# Side-chain changes in a minibinder against YbeY

The starting design was an 81-residue helical minibinder set against the endoribonuclease YbeY from Pseudomonadota. All structures here were modeled, so every effect on binding is a prediction rather than a measurement.

Target sequence: MRASPESTPERLVIQRVHDGPEVPADELFSRWVDVALADLDDVGLVLRVVGEDEGRELNRQWRDRDHATNVLSFPADLPPGTPWRFLGDIVLCAPVIAREAEAQGKPLLWHWAHLVIHGILHLLGFDHMTPDQAGEMESREVELLRTLDISDPYISIDD

Starting design: SIEEEFRRRIEELTDRYFKIKRERGSEEEAEEVFNALLDALEDLVRNSSRFDDVDVFGKFAAELLILLGAAYALIEEIRRR

Computed backbone of the complex, before any changes:
């Protein structure tokens, strides 16, 4: 059985608490999620788009340091092998993401795609606490982004 | 419309779920959200004939099932504290 990523959004709940021209359409979120989860069946997640106020509140409550509030991942702690598995939540702060894309000179949608995939890899158990973990996670991100025709976000491009 | 009614209801329940996570709410609060999600799913099925578009009905059913899984996982997380 085959299903088009655009025709099967059954694994994703999208909640747009913040909406605006900088926020991608739902079908783009679905495509990026489907790319990241192509090898998994019977999983689900919630994706929440927030503004600056909630993003600041979440960062203050859940982080003991000032990090960018662009994406926060909340993995669900369910036993492996559960027949249907809720992976967790991803919270994306749209205004922060837009400012970062502008500051870095990258296309806005490329930055969104990267952060969605980054958040999903955290839900799947990837981490970047050590250089080896960071390298593995970044390599996976680059691989997934390539399938979307998006350039490696970790390469610094000089003139 | 019935579609807007359920969309708003799902959005509200999703907000309650996140509020519990954000504010480290109680098991009782998480169970209330779980039960409200079950009620929404039951109401959705009970009102299935009012949907002109079966794809919209199916989307809401899928979203409620995902949120039930989310609320269940939250309840289990709280129980392990």

The binder sat on the target through its first and third helices. In helix 1, Phe18 lay against the target's Val46, Arg48 and Asp89, ringed by polar links: binder Asp15 to Gln15 and Arg48, Tyr17 and Lys21 to Asp89, and Arg22 to Glu54 and Glu57. Helix 3 ran across the target's Val13, Phe86 and Leu78. Each trial altered the working design, meaning the best found up to then.

Trial 1. R80K left predicted binding about the same. Near the end of helix 3, lysine formed the same salt bridge to the target's Asp77 as arginine had, suggesting that either positive group could serve. Arg80 stayed.

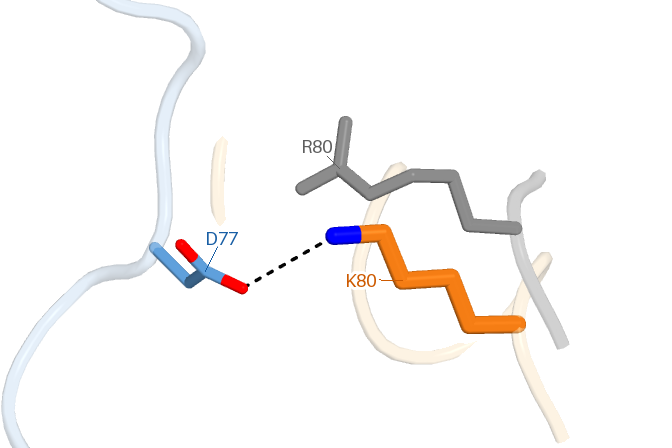
R80K beside target Asp77, with the old side chain gray, the new one orange and target residues blue. These views use one predicted model apiece and draw its polar contacts as dashes; the text counts only contacts that most of the models share.

Trial 2. With E11Q and A73S, the binder was predicted to bind better, and both changes entered the working design. Gln11 kept the backbone hydrogen bond to the target's Gln15. Ser73 still rested on target Leu78, but also reached Phe86 and hydrogen-bonded to the backbone of Asp77. A small hydroxyl plausibly suited this exposed loop, though neither change was tested alone.

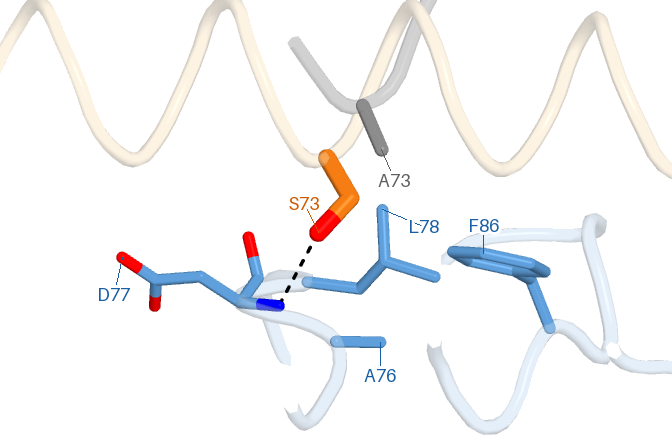
A73S with target Ala76, Asp77, Leu78 and Phe86.

Trial 3. E76R made no appreciable difference to predicted binding and was set aside. Glutamate had only lain against the target's Pro79, whereas arginine added a salt bridge and a hydrogen bond with Asp77 and contact with Leu78. Binder Ser73 lost Phe86, however. A richer set of contacts did not guarantee a gain.

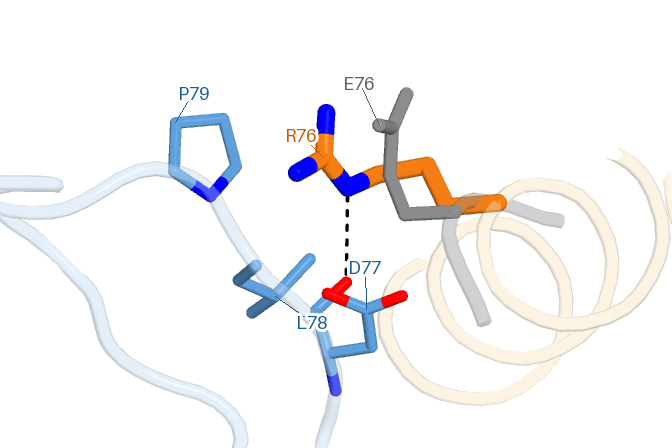
E76R with target Asp77, Leu78 and Pro79.

Trial 4. E63Q, I66T and E76R together were predicted to bind better, and all were carried forward. Gln63 gained a hydrogen bond to the target's Leu12 backbone. Thr66 kept most of isoleucine's packing, including target Val13 and Phe86, while hydrogen-bonding to Arg11 and its backbone. Arg76 bonded to the target's Asp77 backbone. Since E76R alone had been neutral, the new polar links at 63 and 66 were the likelier explanation.

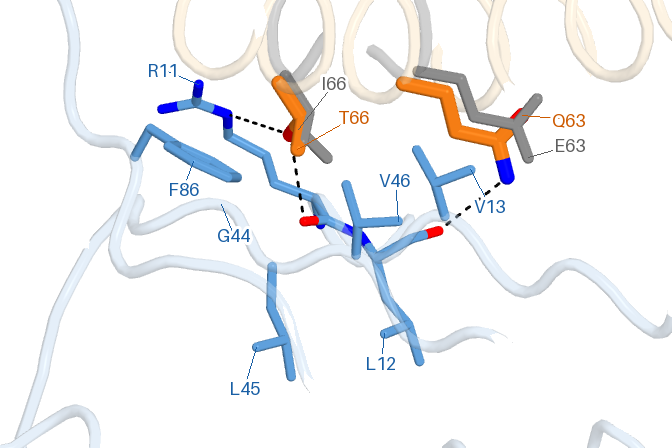
I66T and E63Q with target Arg11, Leu12, Val13, Leu45 and Phe86.

Trial 5. The combination D55F, R76F and E77L was predicted to bind far worse and was dropped. Binder Asp55 had made no steady contact, Arg76 had bonded to the target's Asp77 backbone, and Glu77 had leaned on target Trp62. Three charged residues became hydrophobic at once, and with no reliable placement of the variant, the cause remained unclear.

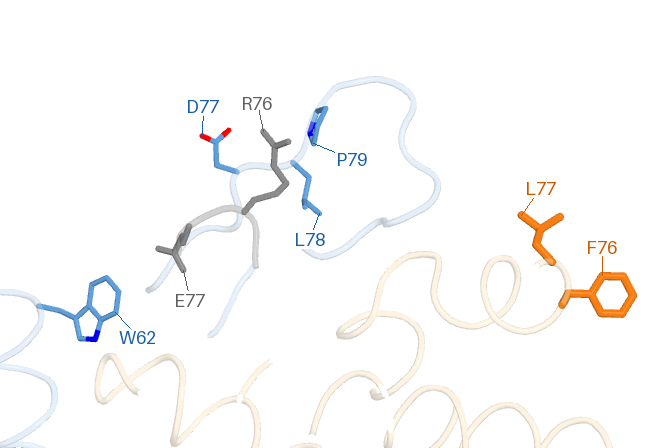
R76F and E77L laid onto the earlier pose, near target Trp62, Asp77, Leu78 and Pro79.

Trial 6. T14A with L67D was predicted to bind much worse, leaving the working design as it was. Thr14 had touched the target's Gln15, and Leu67 had covered its Val13. The variant could not be positioned with confidence. Pressing a carboxylate against valine would be costly, although trimming Thr14 may also have mattered.

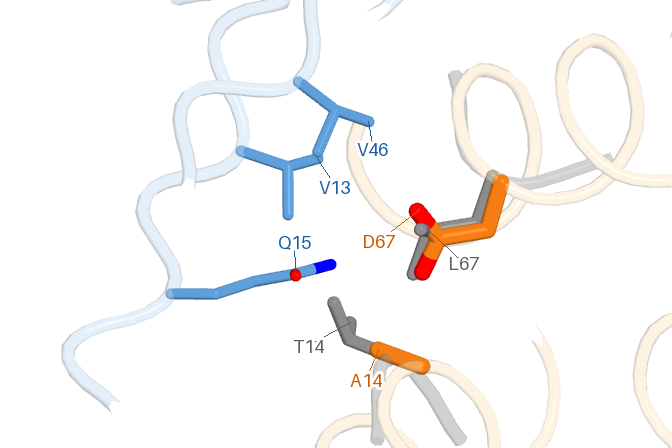
T14A and L67D with target Val13, Gln15 and Val46.

Trial 7. A70L and S73G gave a binder predicted to bind worse, so neither was kept. Alanine had fitted against the target's Phe86, but leucine met Val46 and Gly88 instead. Gly73 scarcely reached target Leu78, and binder Thr66 lost a hydrogen bond to Arg11. Extra bulk may have shifted the helix, while glycine removed packing and tends to loosen helices.

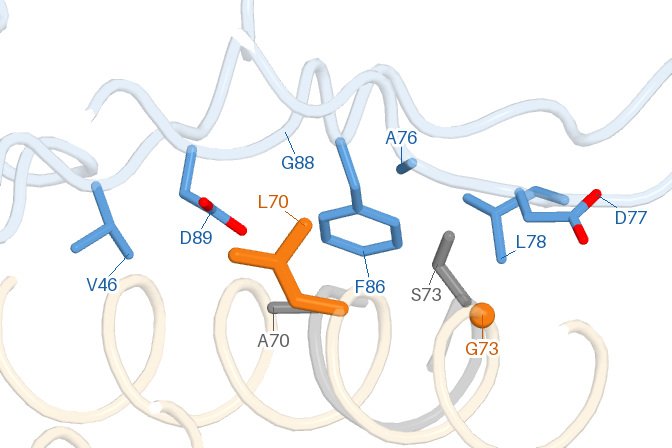
A70L and S73G with target Val46, Leu78, Phe86 and Gly88.

Trial 8. Y72R, made alone, was predicted to bind worse and was discarded. Tyrosine had spanned the target's Leu78 and Trp84, while arginine held only Leu78. Binder Leu65 picked up Trp84, apparently without compensating. An aromatic ring probably suited this hydrophobic patch better than a flexible, charged chain.

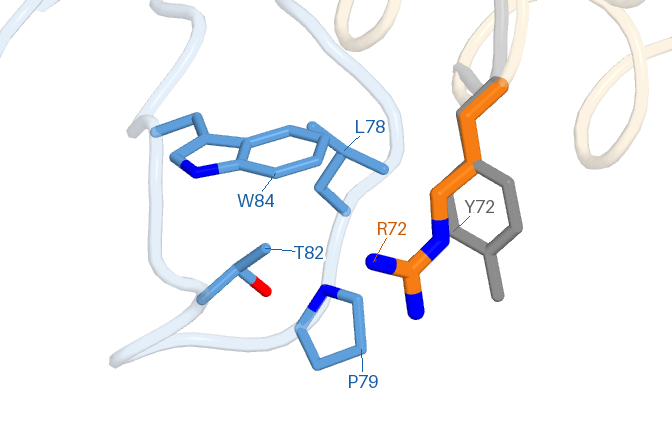
Y72R with target Leu78, Pro79 and Trp84.

Trial 9. After D55L and T66V, the binder was predicted to bind worse, and both were reversed. Position 55 stayed clear of the target. Valine, nearly threonine's shape, preserved the packing but could not hydrogen-bond to the target's Arg11. This pointed to the hydroxyl as useful, although an indirect effect of Leu55 could not be excluded.

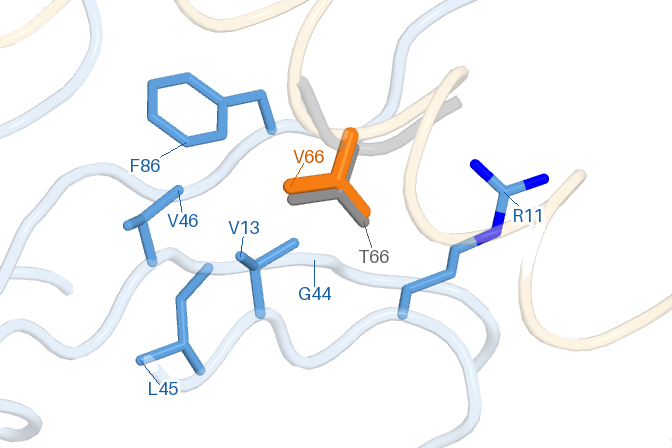
T66V with target Arg11, Val13, Gly44, Leu45 and Phe86.

Trial 10. F18Y plus G69S was predicted to bind far worse and went no further. Tyr18 retained phenylalanine's neighbors and added a hydrogen bond to the target's Asp89. Ser69, where glycine had only grazed the target, bonded to the Trp84 backbone and met Phe86. Yet binder Gln11 and Thr66 each lost a hydrogen bond, and Phe34 left Trp84. Accommodating the new hydroxyls may have disturbed the wider fit.

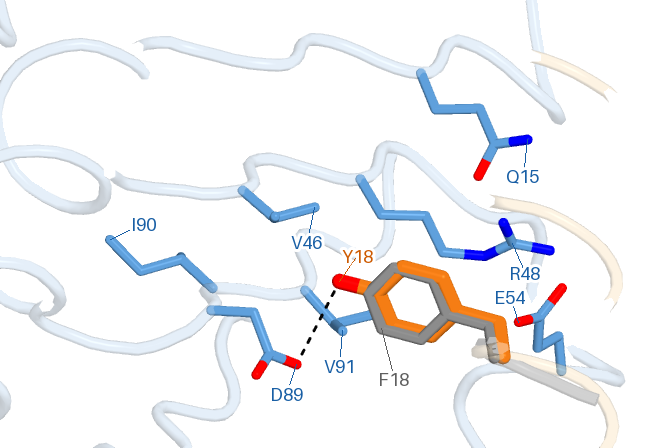
F18Y with target Val46, Arg48, Asp89 and Val91.

Trial 11. Predicted binding held roughly level with D15E, and the working design kept Asp15. The longer acid maintained the salt bridge to the target's Arg48 but gave up the hydrogen bond to Gln15, suggesting that this bond was dispensable while the charge pair remained.

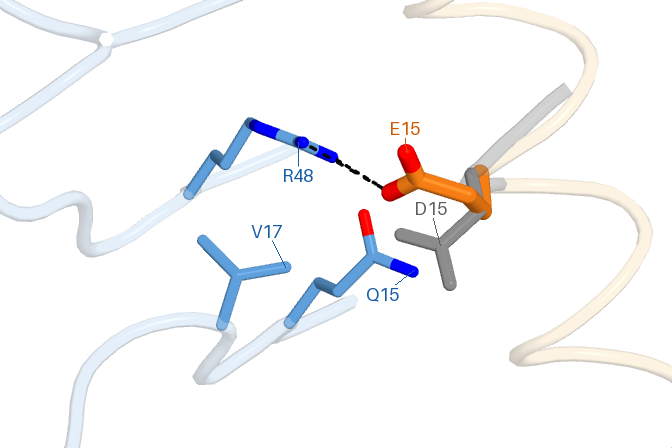
D15E with target Gln15 and Arg48.

Trial 12. D55K and R81E were predicted to bind about as well as the working design and were not adopted. Position 55 had no lasting target contact either way, and Arg81 had merely brushed the target's Trp62. Both charge reversals were probably tolerated because they lay outside the main interface.

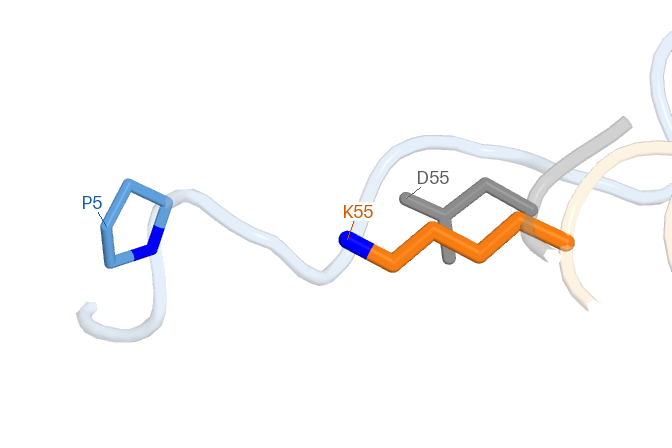
D55K with target Pro5.

Trial 13. F18G, Q63G and A70M produced a variant predicted to bind far worse, and it was abandoned. The glycines removed the ring covering the target's Val46 and Val91 and the amide bonded to its Leu12 backbone. Methionine added bulk where alanine had met target Phe86. No dependable pose emerged, and any of the three could have contributed.

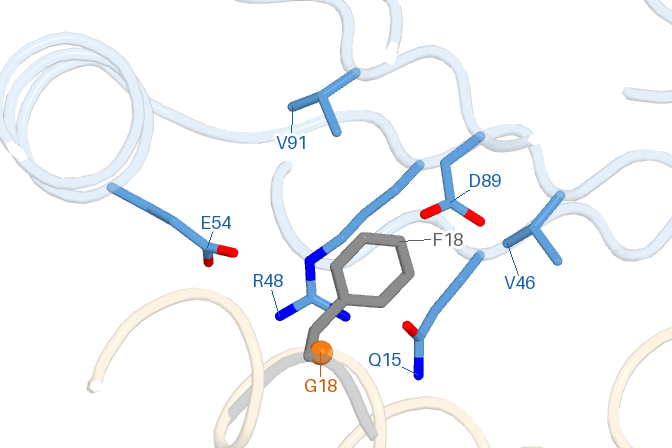
F18G laid onto the earlier pose, near target Val46, Arg48, Asp89 and Val91.

Trial 14. With A70K and Y72F, the binder was predicted to bind much worse, and neither was retained. Its placement was too uncertain to assign new contacts. Phe72 still offered a ring for the target's Leu78 and Trp84, so a long, charged lysine beside Phe86 seemed the likelier problem. Every enlargement of Ala70 had fared poorly, though always alongside other changes.

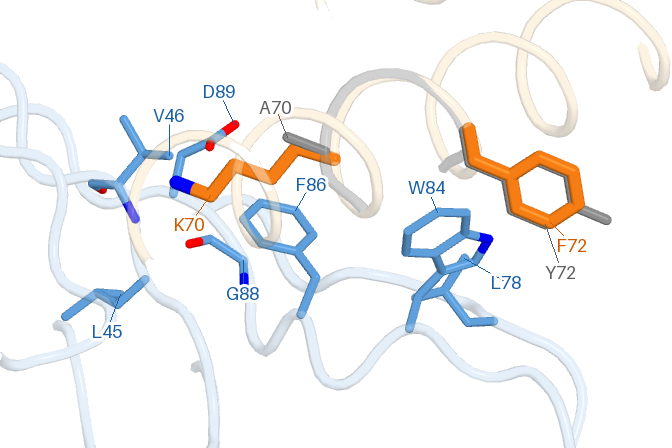
A70K and Y72F laid onto the earlier pose, near target Leu78, Trp84 and Phe86.

Trial 15. K21L, T66Y and E77M were predicted to bind far worse and were rejected. Leu21 and Met77 both gained contact with the target's Phe74. However, Leu21 gave up the salt bridge to target Asp89, Tyr66 lacked threonine's hydrogen bonds to Arg11, and helix 1 lost hydrogen bonds to Gln15. The added hydrophobic contact apparently could not replace these polar links.

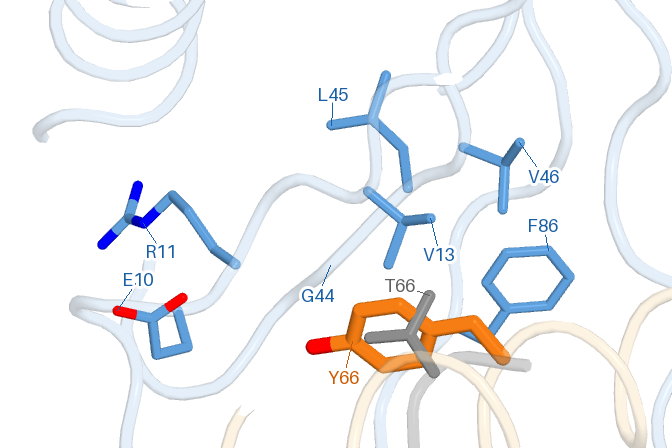
T66Y with target Arg11, Val13, Gly44 and Phe86.

Trial 16. The trio K21N, R24N and G58S was predicted to bind far worse, so the working design stood. Asn21 lost the salt bridge to the target's Asp89 and hardly reached Trp62. Asn24 let go of target Gln61, while Ser58 gained only a glancing contact with Glu10. Once more, losing the binder's Lys21 coincided with weaker links to target Gln15, suggesting that it helped seat helix 1.

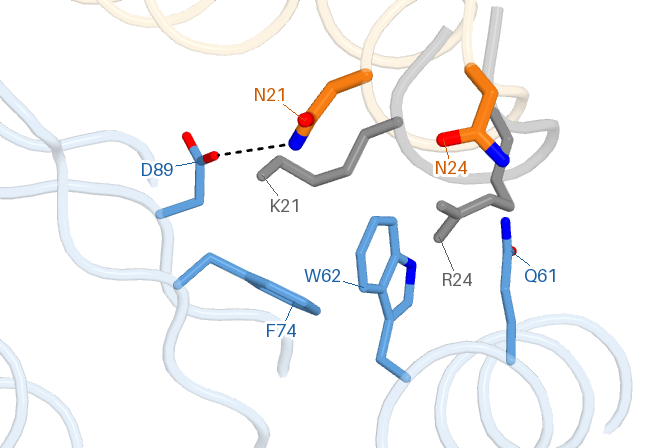
K21N and R24N with target Gln61, Trp62, Phe74 and Asp89.

Trial 17. F34V, Q63M and R80Y were predicted to bind worse and were left out. Val34, in helix 2, fell short of the target's Trp84, which also lost binder Leu68 and Tyr72. Met63 kept target Val13 but could not bond to the Leu12 backbone, and Tyr80 forfeited the Asp77 salt bridge. Each change removed something, so none could be singled out.

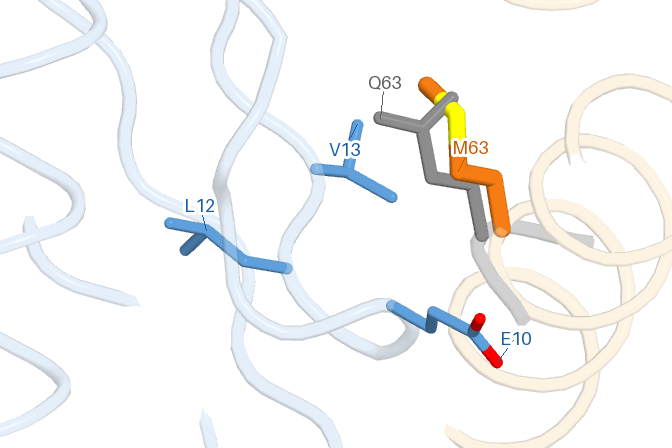
Q63M with target Glu10, Leu12 and Val13.

Trial 18. E77H was predicted to bind better and joined the working design. Histidine lay on the target's Trp62, as glutamate had, and binder Leu74 now touched that ring too. The contacts explained the gain only partly. An imidazole may fit tryptophan better, and removing a negative charge near the target's Asp77 may have helped.

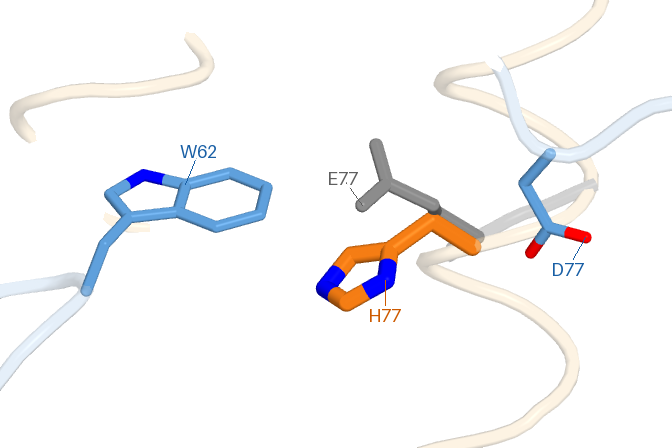
E77H with target Trp62 and Asp77.

That variant was the best overall. It carried E11Q, E63Q, I66T, A73S, E76R and E77H, had a confidently modeled interface, and was predicted to bind far better than the starting design.

Final design: SIEEEFRRRIQELTDRYFKIKRERGSEEEAEEVFNALLDALEDLVRNSSRFDDVDVFGKFAAQLLTLLGAAYSLIRHIRRR

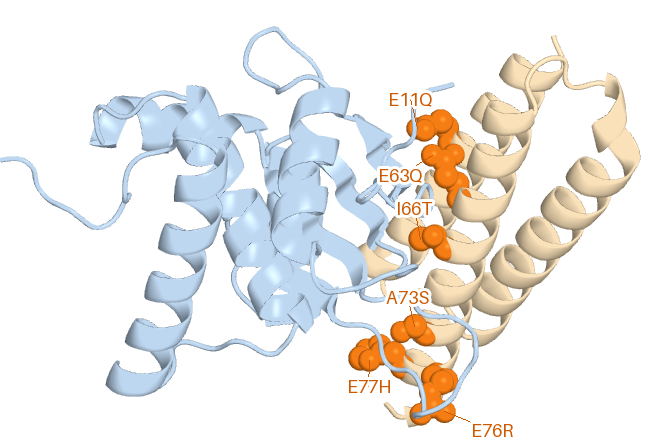
The final complex, with the target pale blue, the binder pale orange and side chains that differ from the start as orange spheres.

For this target, the predictions favored hydrophobic contacts bordered by well-placed polar groups, though much of the evidence came from combined changes. In the binder's helix 1, they favored phenylalanine at 18 over target Val46 and Val91, an acid at 15 facing Arg48, and lysine at 21 facing Asp89. In helix 3, they favored glutamine at 63 and threonine at 66 to hydrogen-bond with target Leu12 and Arg11, leucine at 67 on Val13, and a small residue at 70 against Phe86. Farther along, the preferred binder residues were tyrosine at 72 across target Leu78 and Trp84, serine at 73 and a positive charge at 80 beside Asp77, and histidine at 77 on Trp62. The predictions argued against charges at binder positions 67, 70 and 72, bulk at 70, and trading established hydrogen bonds or salt bridges for extra hydrophobic contact.